Design review: a minibinder against the SRPBCC family protein from Gulosibacter

The target is an SRPBCC family protein from Gulosibacter, and the binder is a small three-helix protein.

Target sequence: MAYTPSLDISVRFTAPVERVWDAIVDRNEFATWWPDGGHIEARKGGELKLTTPRPKKKRDRMLTGKVVSVEPYAKIVIEVNAQPRDRDTRLTLLFSQLKHKSRLRLIEEGSDSPASGVILQEAREGWREVLAELDKHLAEK
Starting binder sequence: MDEEELYRRLEELAYNPIALLAAIRYFMRELEREERSGDGSPASRRRRERWFAALDEAQDEFFPPA

Here is the predicted structure of the unmutated complex.
Amino acid sequence: MAYTPSLDISVRFTAPVERVWDAIVDRNEFATWWPDGGHIEARKGGELKLTTPRPKKKRDRMLTGKVVSVEPYAKIVIEVNAQPRDRDTRLTLLFSQLKHKSRLRLIEEGSDSPASGVILQEAREGWREVLAELDKHLAEK
Amino acid sequence: MDEEELYRRLEELAYNPIALLAAIRYFMRELEREERSGDGSPASRRRRERWFAALDEAQDEFFPPA
Repeated sequence: MAYTPSLDISVRFTAPVERVWDAIVDRNEFATWWPDGGHIEARKGGELKLTTPRPKKKRDRMLTGKVVSVEPYAKIVIEVNAQPRDRDTRLTLLFSQLKHKSRLRLIEEGSDSPASGVILQEAREGWREVLAELDKHLAEK
Repeated sequence: MDEEELYRRLEELAYNPIALLAAIRYFMRELEREERSGDGSPASRRRRERWFAALDEAQDEFFPPA
């Protein structure tokens, strides 16, 4: 069975890679720029929890997962829970230092063929907008 | 695209939760931008309300509670 990523995007930052890493894995810092709340515990067996963007008056819904490997300042691999739960996806965050910028690459891939691509462009834009908030956060520090 | 088609497309992403989360966020922000644009017509408000309902229902269906 061939697998194709449902999502594969990259964003570049003026900040050094260590700052990008810290802004993602420090729970308190993550909360200052992530719009809906959540955290990533960057250790094997740690949890991923991201709150969905629903109105505050409703019970929170969570995207959940389990960190399966960590290479400090370079890579986080997370097994992400899908509903129904018969097939999880894999989220890979890749961090690299370029000459004058740093790069974060975000890859989601499943065990099956990709979903219809009709709104995948909107999904890419949604993540680029979130990561633009991270870029603004990093520029303030 | 109407709200039934929106929901169906979100459902197609149910096995891709990182992409699904981002798509929902994108459409929520698009609805916020449209609300700020000043089109306050009742038909426009009802369309936005139906889209919000579809996005909210997808969050209930495809993501576990906290």

All structures and effects below are computed by a prediction model, not measured, and real binding may differ.

1. The first step makes three swaps in the binder: alanine 23 to lysine and isoleucine 24 to valine, both in helix 2, and proline 64 to leucine in the C-terminal tail. Ala23 touches the target's Ala123, Ile24 rests on its Pro53, and Pro64 pairs backbone to backbone with its Met62 while covering Gln83. The set is predicted to be strongly damaging, so the starting design stands. Lys23 gains a salt bridge with the target's Glu122 but leaves Ala123; Val24 keeps Pro53, and Leu64 keeps its pairing and adds Thr64. These contacts do not explain so large a drop.

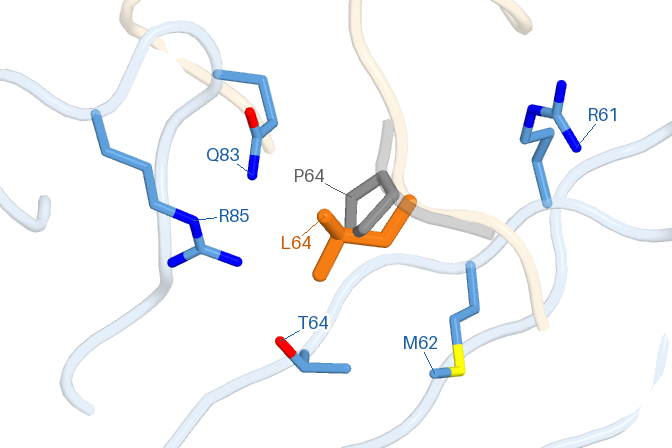
Proline 64 to leucine, with the old side chain in gray, the new one in orange, and target residues including Met62, Thr64 and Gln83 in blue. The close-ups each come from a single predicted structure, whose polar contacts are dashed; a bond that most other predictions lack is treated as absent in the text.

2. Two swaps come next: alanine 14 to arginine, in the loop between helices 1 and 2, and methionine 28 to isoleucine in helix 2. Ala14 hardly meets the target's Ala82 and Gln83, while Met28 sits on Pro53. The pair is predicted to bind better, and both swaps are carried forward. The Arg14 side chain now hydrogen-bonds to the backbone of Gln83 and touches Pro84, and Ile28 stays on Pro53. A likely reason is that arginine is long and polar enough to make a contact alanine cannot, though the two swaps are not tested apart.

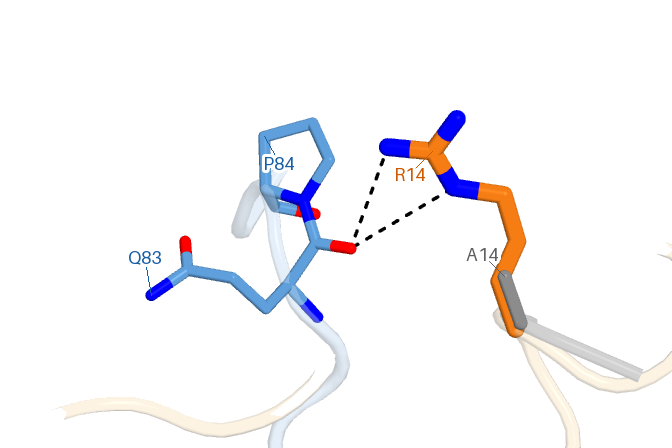
Alanine 14 to arginine, beside the target's Gln83 and Pro84.

3. This step combines asparagine 16 to proline in the same loop with leucine 21 to glutamate and isoleucine 24 to arginine in helix 2. Asn16 hydrogen-bonds to the target's Ser6, Leu21 lies against Leu50, Thr52 and Leu63, and Ile24 touches Pro53. The outcome is predicted to be far worse, and the model no longer places the binder with confidence, so there are no new contacts to read. Charged side chains at two greasy positions are a plausible cause, but the three swaps cannot be separated.

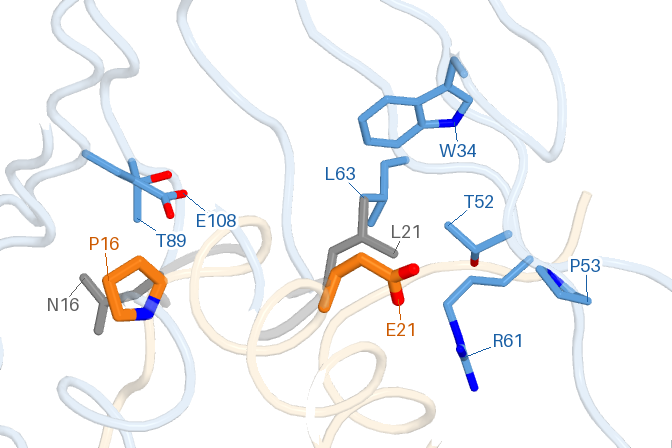
Leucine 21 to glutamate and asparagine 16 to proline, near target residues including Thr52, Pro53 and Leu63.

4. Here arginine 14 becomes asparagine and arginine 25, in helix 2, becomes lysine. Arg14 holds the backbone of the target's Gln83 and touches Pro84; Arg25 forms a salt bridge with Asp36 and rests on Pro35 and Pro53. This variant is predicted to bind worse and is dropped. Asn14 keeps the hydrogen bond but loses Pro84, while Lys25 keeps the salt bridge and trades Pro35 for Val130. Nearby, the binder's Tyr15 lets go of Ala82 and Asp86. The shorter asparagine may simply cover less of the target.

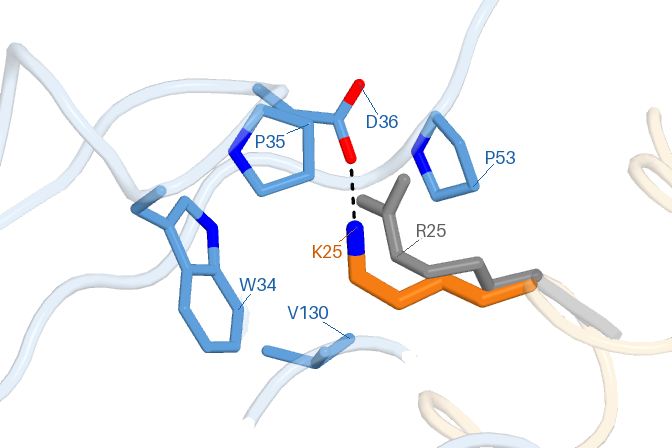
Arginine 25 to lysine, near the target's Asp36, Pro53 and Val130.

5. Leucine 10 to histidine in helix 1 is tried with arginine 25 to methionine and tyrosine 26 to leucine in helix 2. Leu10 sits on the target's Ile119, Arg25 pairs with Asp36, and Tyr26 lies against Glu122 and Glu125. Together the swaps are predicted to be highly damaging, and the best design so far is unchanged. His10 finds no steady contact; Met25 gives up the salt bridge for Trp34 and Val130; Leu26 keeps both glutamates and adds Gly126. Polar histidine is probably a poor match for greasy Ile119, though its share of the loss is unknown.

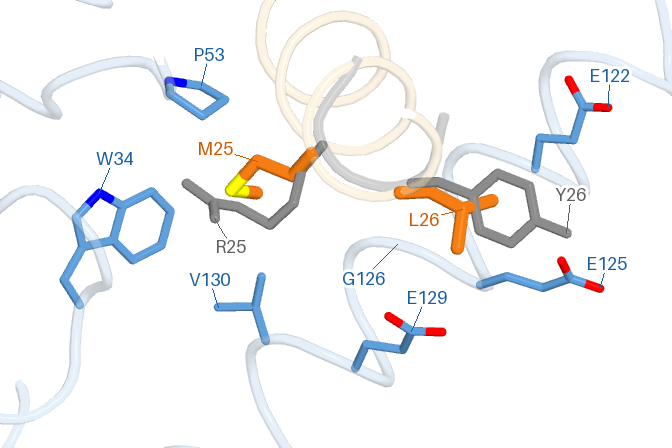
Arginine 25 to methionine and tyrosine 26 to leucine, near the target's Trp34, Pro53, Glu122 and Glu125.

6. Two acidic residues arrive: tyrosine 15 to glutamate in the loop and arginine 25 to aspartate in helix 2. Tyr15 touches the target's Ala82, Asp86 and Arg87 and hydrogen-bonds to Asp86; Arg25 again pairs with Asp36. The pair is predicted to be tolerated, with binding about level, and it is not carried forward. Glu15 forms a salt bridge with Arg87, and its backbone hydrogen-bonds to Ser111, while Asp25 keeps only Pro53. The new attraction between opposite charges at Arg87 may offset what is lost.

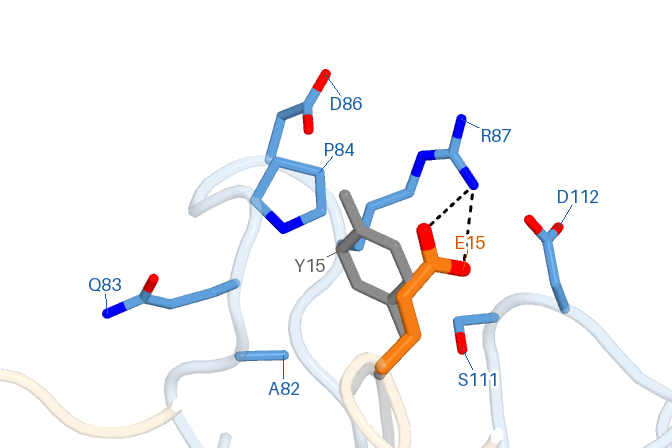
Tyrosine 15 to glutamate, near the target's Asp86, Arg87 and Ser111.

7. Leucine 21 to isoleucine and isoleucine 28 to phenylalanine, in helix 2, join phenylalanine 62 to proline in helix 3. Leu21 covers the target's Leu50, Thr52 and Leu63, Ile28 rests on Pro53, and Phe62 only grazes Gln83. The prediction is much worse binding, so all three are left behind. Ile21 loses Leu50 but keeps the other two, Phe28 adds Pro55, and Pro62 still only grazes Gln83. Tyr15 also loses Ala82 and Asp86. Such modest changes do not account for the size of the loss.

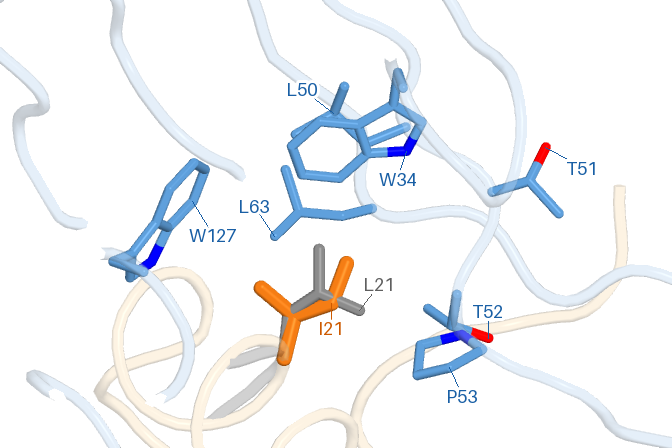
Leucine 21 to isoleucine, near the target's Leu50, Thr52 and Leu63.

8. In helix 1, arginine 9 becomes alanine and glutamate 12 becomes tyrosine; in the tail, phenylalanine 63 becomes leucine. Arg9 hydrogen-bonds to the target's Ser116 and touches Ile119, Glu12 has little contact, and Phe63 covers Thr52, Met62 and the target's own Leu63 while its backbone bonds to Arg61. The variant is predicted to bind worse and is set aside. Ala9 keeps only Ile119, Tyr12 gains Ala115, and the binder's new Leu63 keeps only Thr52. Smaller side chains at 9 and 63 probably cover less surface.

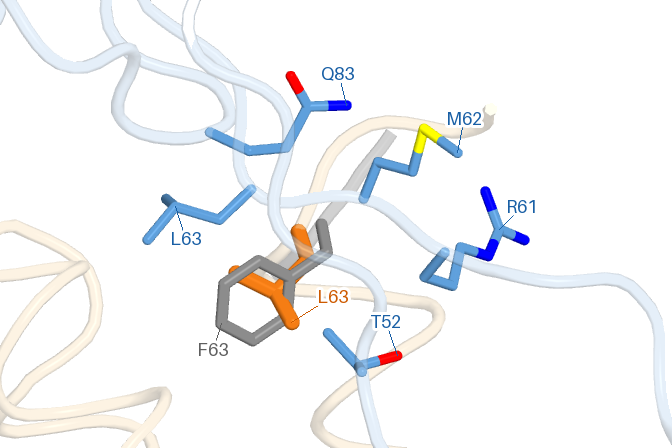
Phenylalanine 63 to leucine, near the target's Thr52, Arg61, Met62 and Leu63.

9. Arginine 29 to tyrosine in helix 2 is paired with aspartate 60 to glutamine in helix 3. Arg29 forms a salt bridge with the target's Glu129; Asp60 forms salt bridges with Arg54 and Arg61, and its backbone also bonds to Arg61. Predicted binding hardly moves: the swaps are tolerated together, but the best design so far keeps its arginine and aspartate. Tyr29 still touches Glu129, and Gln60 keeps the backbone bond and rests on Arg61. Contact without charge pairing seems to be enough here.

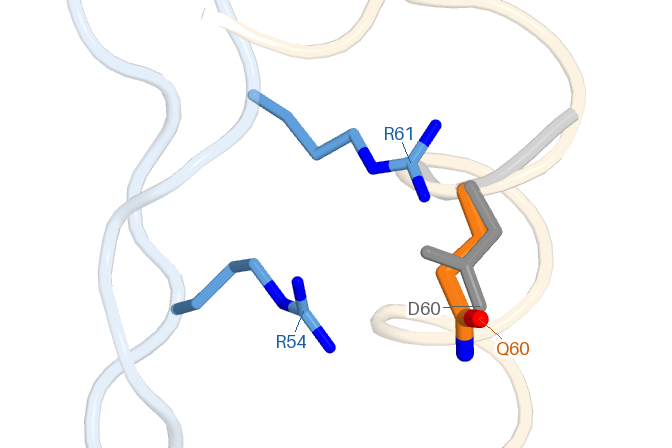
Aspartate 60 to glutamine, beside the target's Arg54 and Arg61.

10. Glutamate 12 to asparagine in helix 1 comes with alanine 23 to arginine in helix 2. Glu12 barely reaches the target's Pro114 and Ser116, and Ala23 sits on Ala123. The result is predicted to be severely damaging, and neither swap is kept. Arg23 forms salt bridges with Glu122 and Glu129 but leaves Ala123, and Asn12 now touches Ile119, which the binder's Arg9 and Leu13 both give up. The bulk of arginine in a small residue's place may disturb its neighbors, outweighing the added charge pairing.

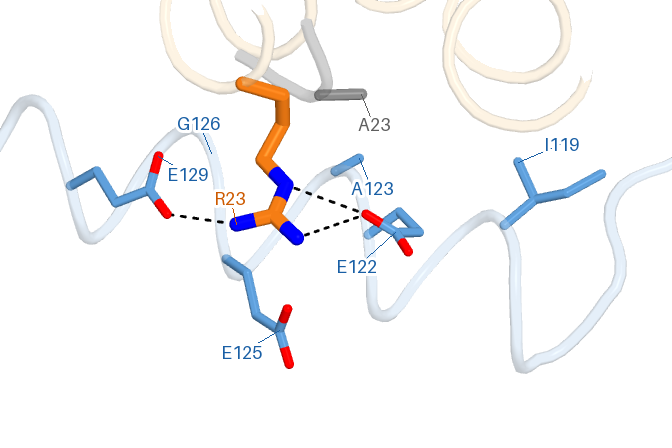
Alanine 23 to arginine, near the target's Glu122, Ala123 and Glu129.

11. Both swaps are in helix 2: proline 17 to valine, at its start, and alanine 22 to tryptophan. Pro17 covers the target's Leu63, Val80 and Thr89; Ala22 fits against Ala123, Gly126 and Trp127. The model expects far worse binding and gives no trustworthy placement, so the best design so far remains. Tryptophan is probably too large for a spot filled by alanine, but the part played by valine 17 is unresolved.

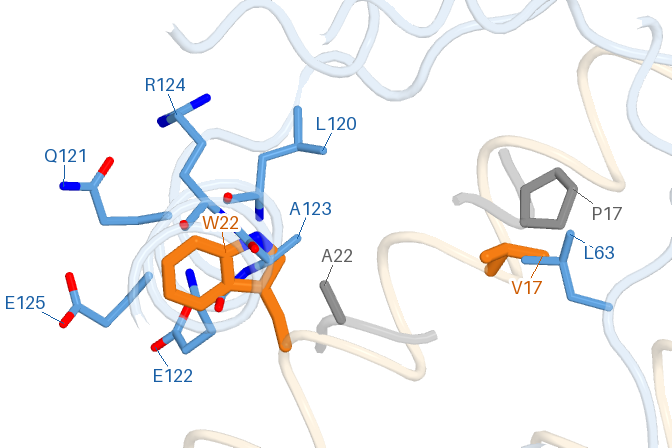
Alanine 22 to tryptophan and proline 17 to valine, laid onto the earlier design's pose, near target residues including Leu63 and Ala123.

12. Alanine 22 is now swapped to glycine, along with glutamine 59 to isoleucine in helix 3. Ala22 has the contacts just described; the Gln59 side chain hydrogen-bonds to the target's Thr52 and to the backbone of Arg54, and also touches Pro53. Predicted binding stays about level, so the pair is tolerated but not adopted. Gly22 only skims its old neighbors, and Ile59 rests on Arg54 and Arg61 without hydrogen bonds. Leu21 gains Trp34, which may help make up the difference.

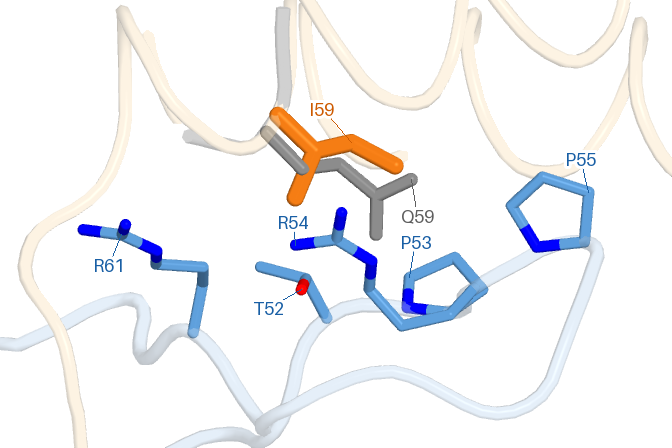
Glutamine 59 to isoleucine, near the target's Thr52, Pro53, Arg54 and Arg61.

13. Isoleucine 18 to glutamine, in helix 2, is tested with glutamine 59 to arginine. Ile18 is surrounded by the target's Leu7, Leu63, Val80, Leu91, Glu108 and Trp127, and its backbone bonds to the last two; Gln59 holds Thr52 and Arg54. The pair is predicted to be very damaging, with no dependable pose, and goes no further. A polar side chain among so many greasy ones is a likely problem, although arginine 59 may contribute.

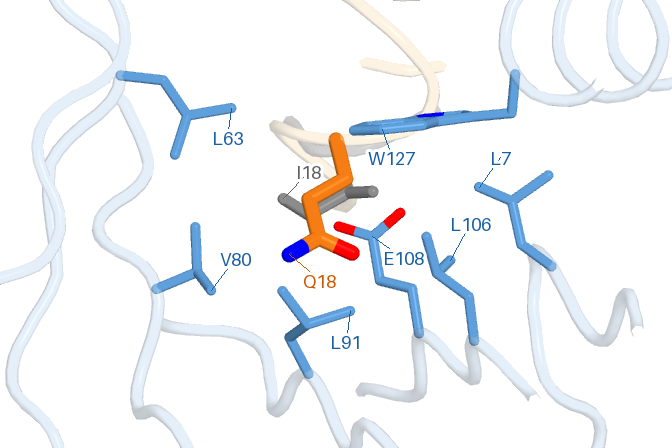
Isoleucine 18 to glutamine, laid onto the earlier design's pose, near the target's Leu7, Val80, Leu91 and Trp127.

14. Three swaps are made: isoleucine 18 to valine, arginine 25 to glutamine, and proline 64 to alanine. Ile18 sits in the greasy pocket, Arg25 pairs with the target's Asp36, and Pro64 touches Met62 as well as pairing with its backbone. The set is predicted to be advantageous, and all three swaps join the best design so far. Val18 loses only Leu63 and keeps both backbone bonds, Gln25 keeps Pro53 but not the salt bridge, and Ala64 keeps the backbone pairing. Valine is still greasy, which fits the pocket, but the contacts do not explain the gain.

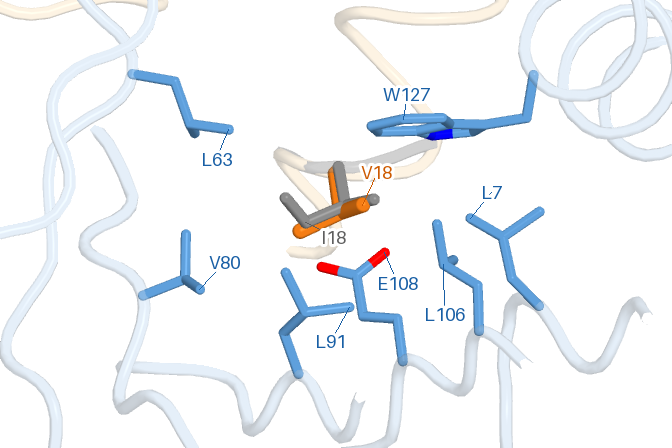
Isoleucine 18 to valine, near the target's Leu7, Leu63, Val80, Leu91 and Trp127.

15. Alanine 23 to proline, in helix 2, is joined by aspartate 56 to glutamate in helix 3. Ala23 touches the target's Ala123, and Asp56 forms salt bridges with Arg54 and Lys58. Binding is predicted to be far worse, again without a reliable pose, and both swaps are discarded. Glutamate preserves the negative charge, but with no contacts to compare, the cause stays open.

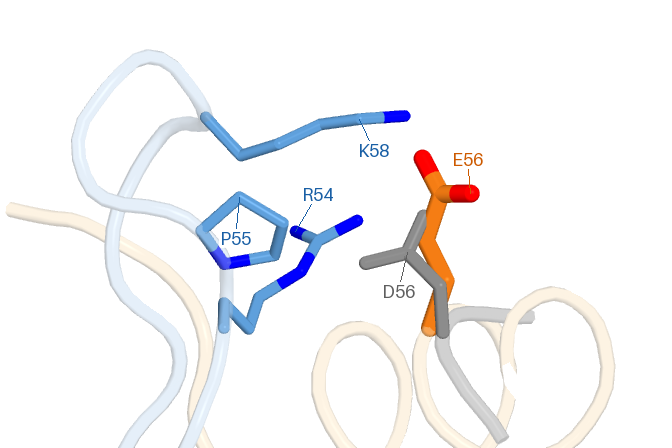
Aspartate 56 to glutamate, laid onto the earlier design's pose, near the target's Arg54 and Lys58.

16. Arginine 14 to histidine, in the loop, is paired with phenylalanine 27 to valine in helix 2. Arg14 hydrogen-bonds to the backbone of the target's Gln83, and Phe27 covers Ile119 and Glu122. The variant is predicted to bind worse, so arginine and phenylalanine stay. His14 merely skims Gln83 and Pro84, and Val27 has no steady contact. Both new side chains are smaller and probably fall short.

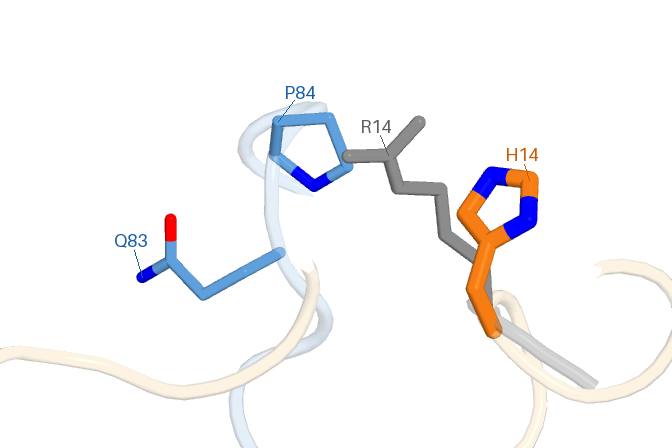
Arginine 14 to histidine, beside the target's Gln83 and Pro84.

17. Alanine 22 to glycine returns, this time with phenylalanine 52 to tyrosine in helix 3. Ala22 lies on the target's Ala123, Gly126 and Trp127, while Phe52 has no steady contact. The pair is predicted to bind better, and both swaps are carried forward. Gly22 only brushes its old neighbors and Tyr52 still touches nothing steadily, but Leu21 gains Trp127 and Gln25 gains Val130. The contacts give no clear reason for the improvement, and neither swap is tested alone.

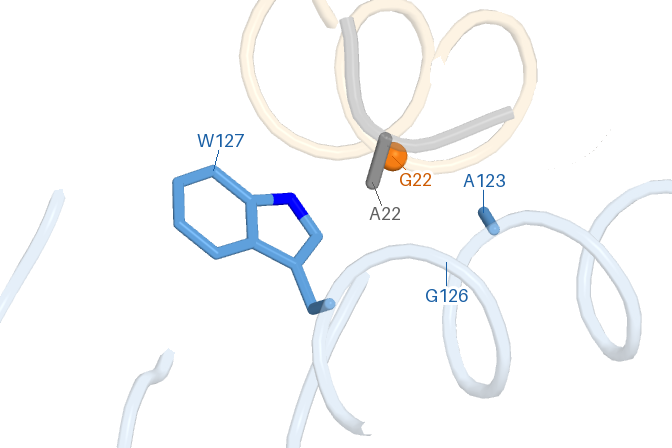
Alanine 22 to glycine, near the target's Ala123, Gly126 and Trp127.

The design from step 17 is the overall best, and it is predicted to bind far better than the starting design.

Final binder sequence: MDEEELYRRLEELRYNPVALLGAIQYFIRELEREERSGDGSPASRRRRERWYAALDEAQDEFFAPA

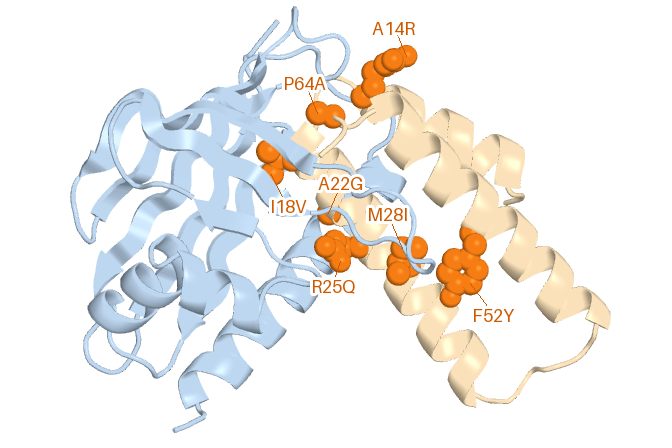
The whole final complex, with the target in pale blue, the binder in pale orange, and side chains that differ from the start as orange spheres.

What this target wants, as far as the predictions show, is a greasy helix 2 with polar and charged contacts around it. Position 18 favors isoleucine or valine among Val80, Leu91 and Trp127; glutamine appears only in a failed pair. Leucine 21 is worth keeping, since glutamate and isoleucine both occur in sets that fare far worse. Proline 17 covers Leu63 and Val80, and its one replacement also sits in a failed pair.

Small residues suit the stretch facing Ala123 and Gly126. Position 22 accepts alanine or glycine, and position 23 is best left as alanine: lysine, arginine and proline all belong to strongly damaging sets, even where new salt bridges form. Around Ile119, the predictions favor leucine 10 and phenylalanine 27. Phenylalanine 63 likewise looks worth keeping over Thr52 and Met62.

At the rim, arginine 14 suits the backbone of Gln83 better than asparagine or histidine appears to. Aspartates 56 and 60 match the positive charges of Arg54, Lys58 and Arg61, though glutamine 60 is tolerated in its pair. Positions 15, 29 and 59 also allow some change, and position 25 can lose its salt bridge with Asp36 without evident harm in some sets.

The main things to avoid are charge or polarity in the greasy center and bulk at 22 or 23. Because every step combines swaps, these remain leads to test singly.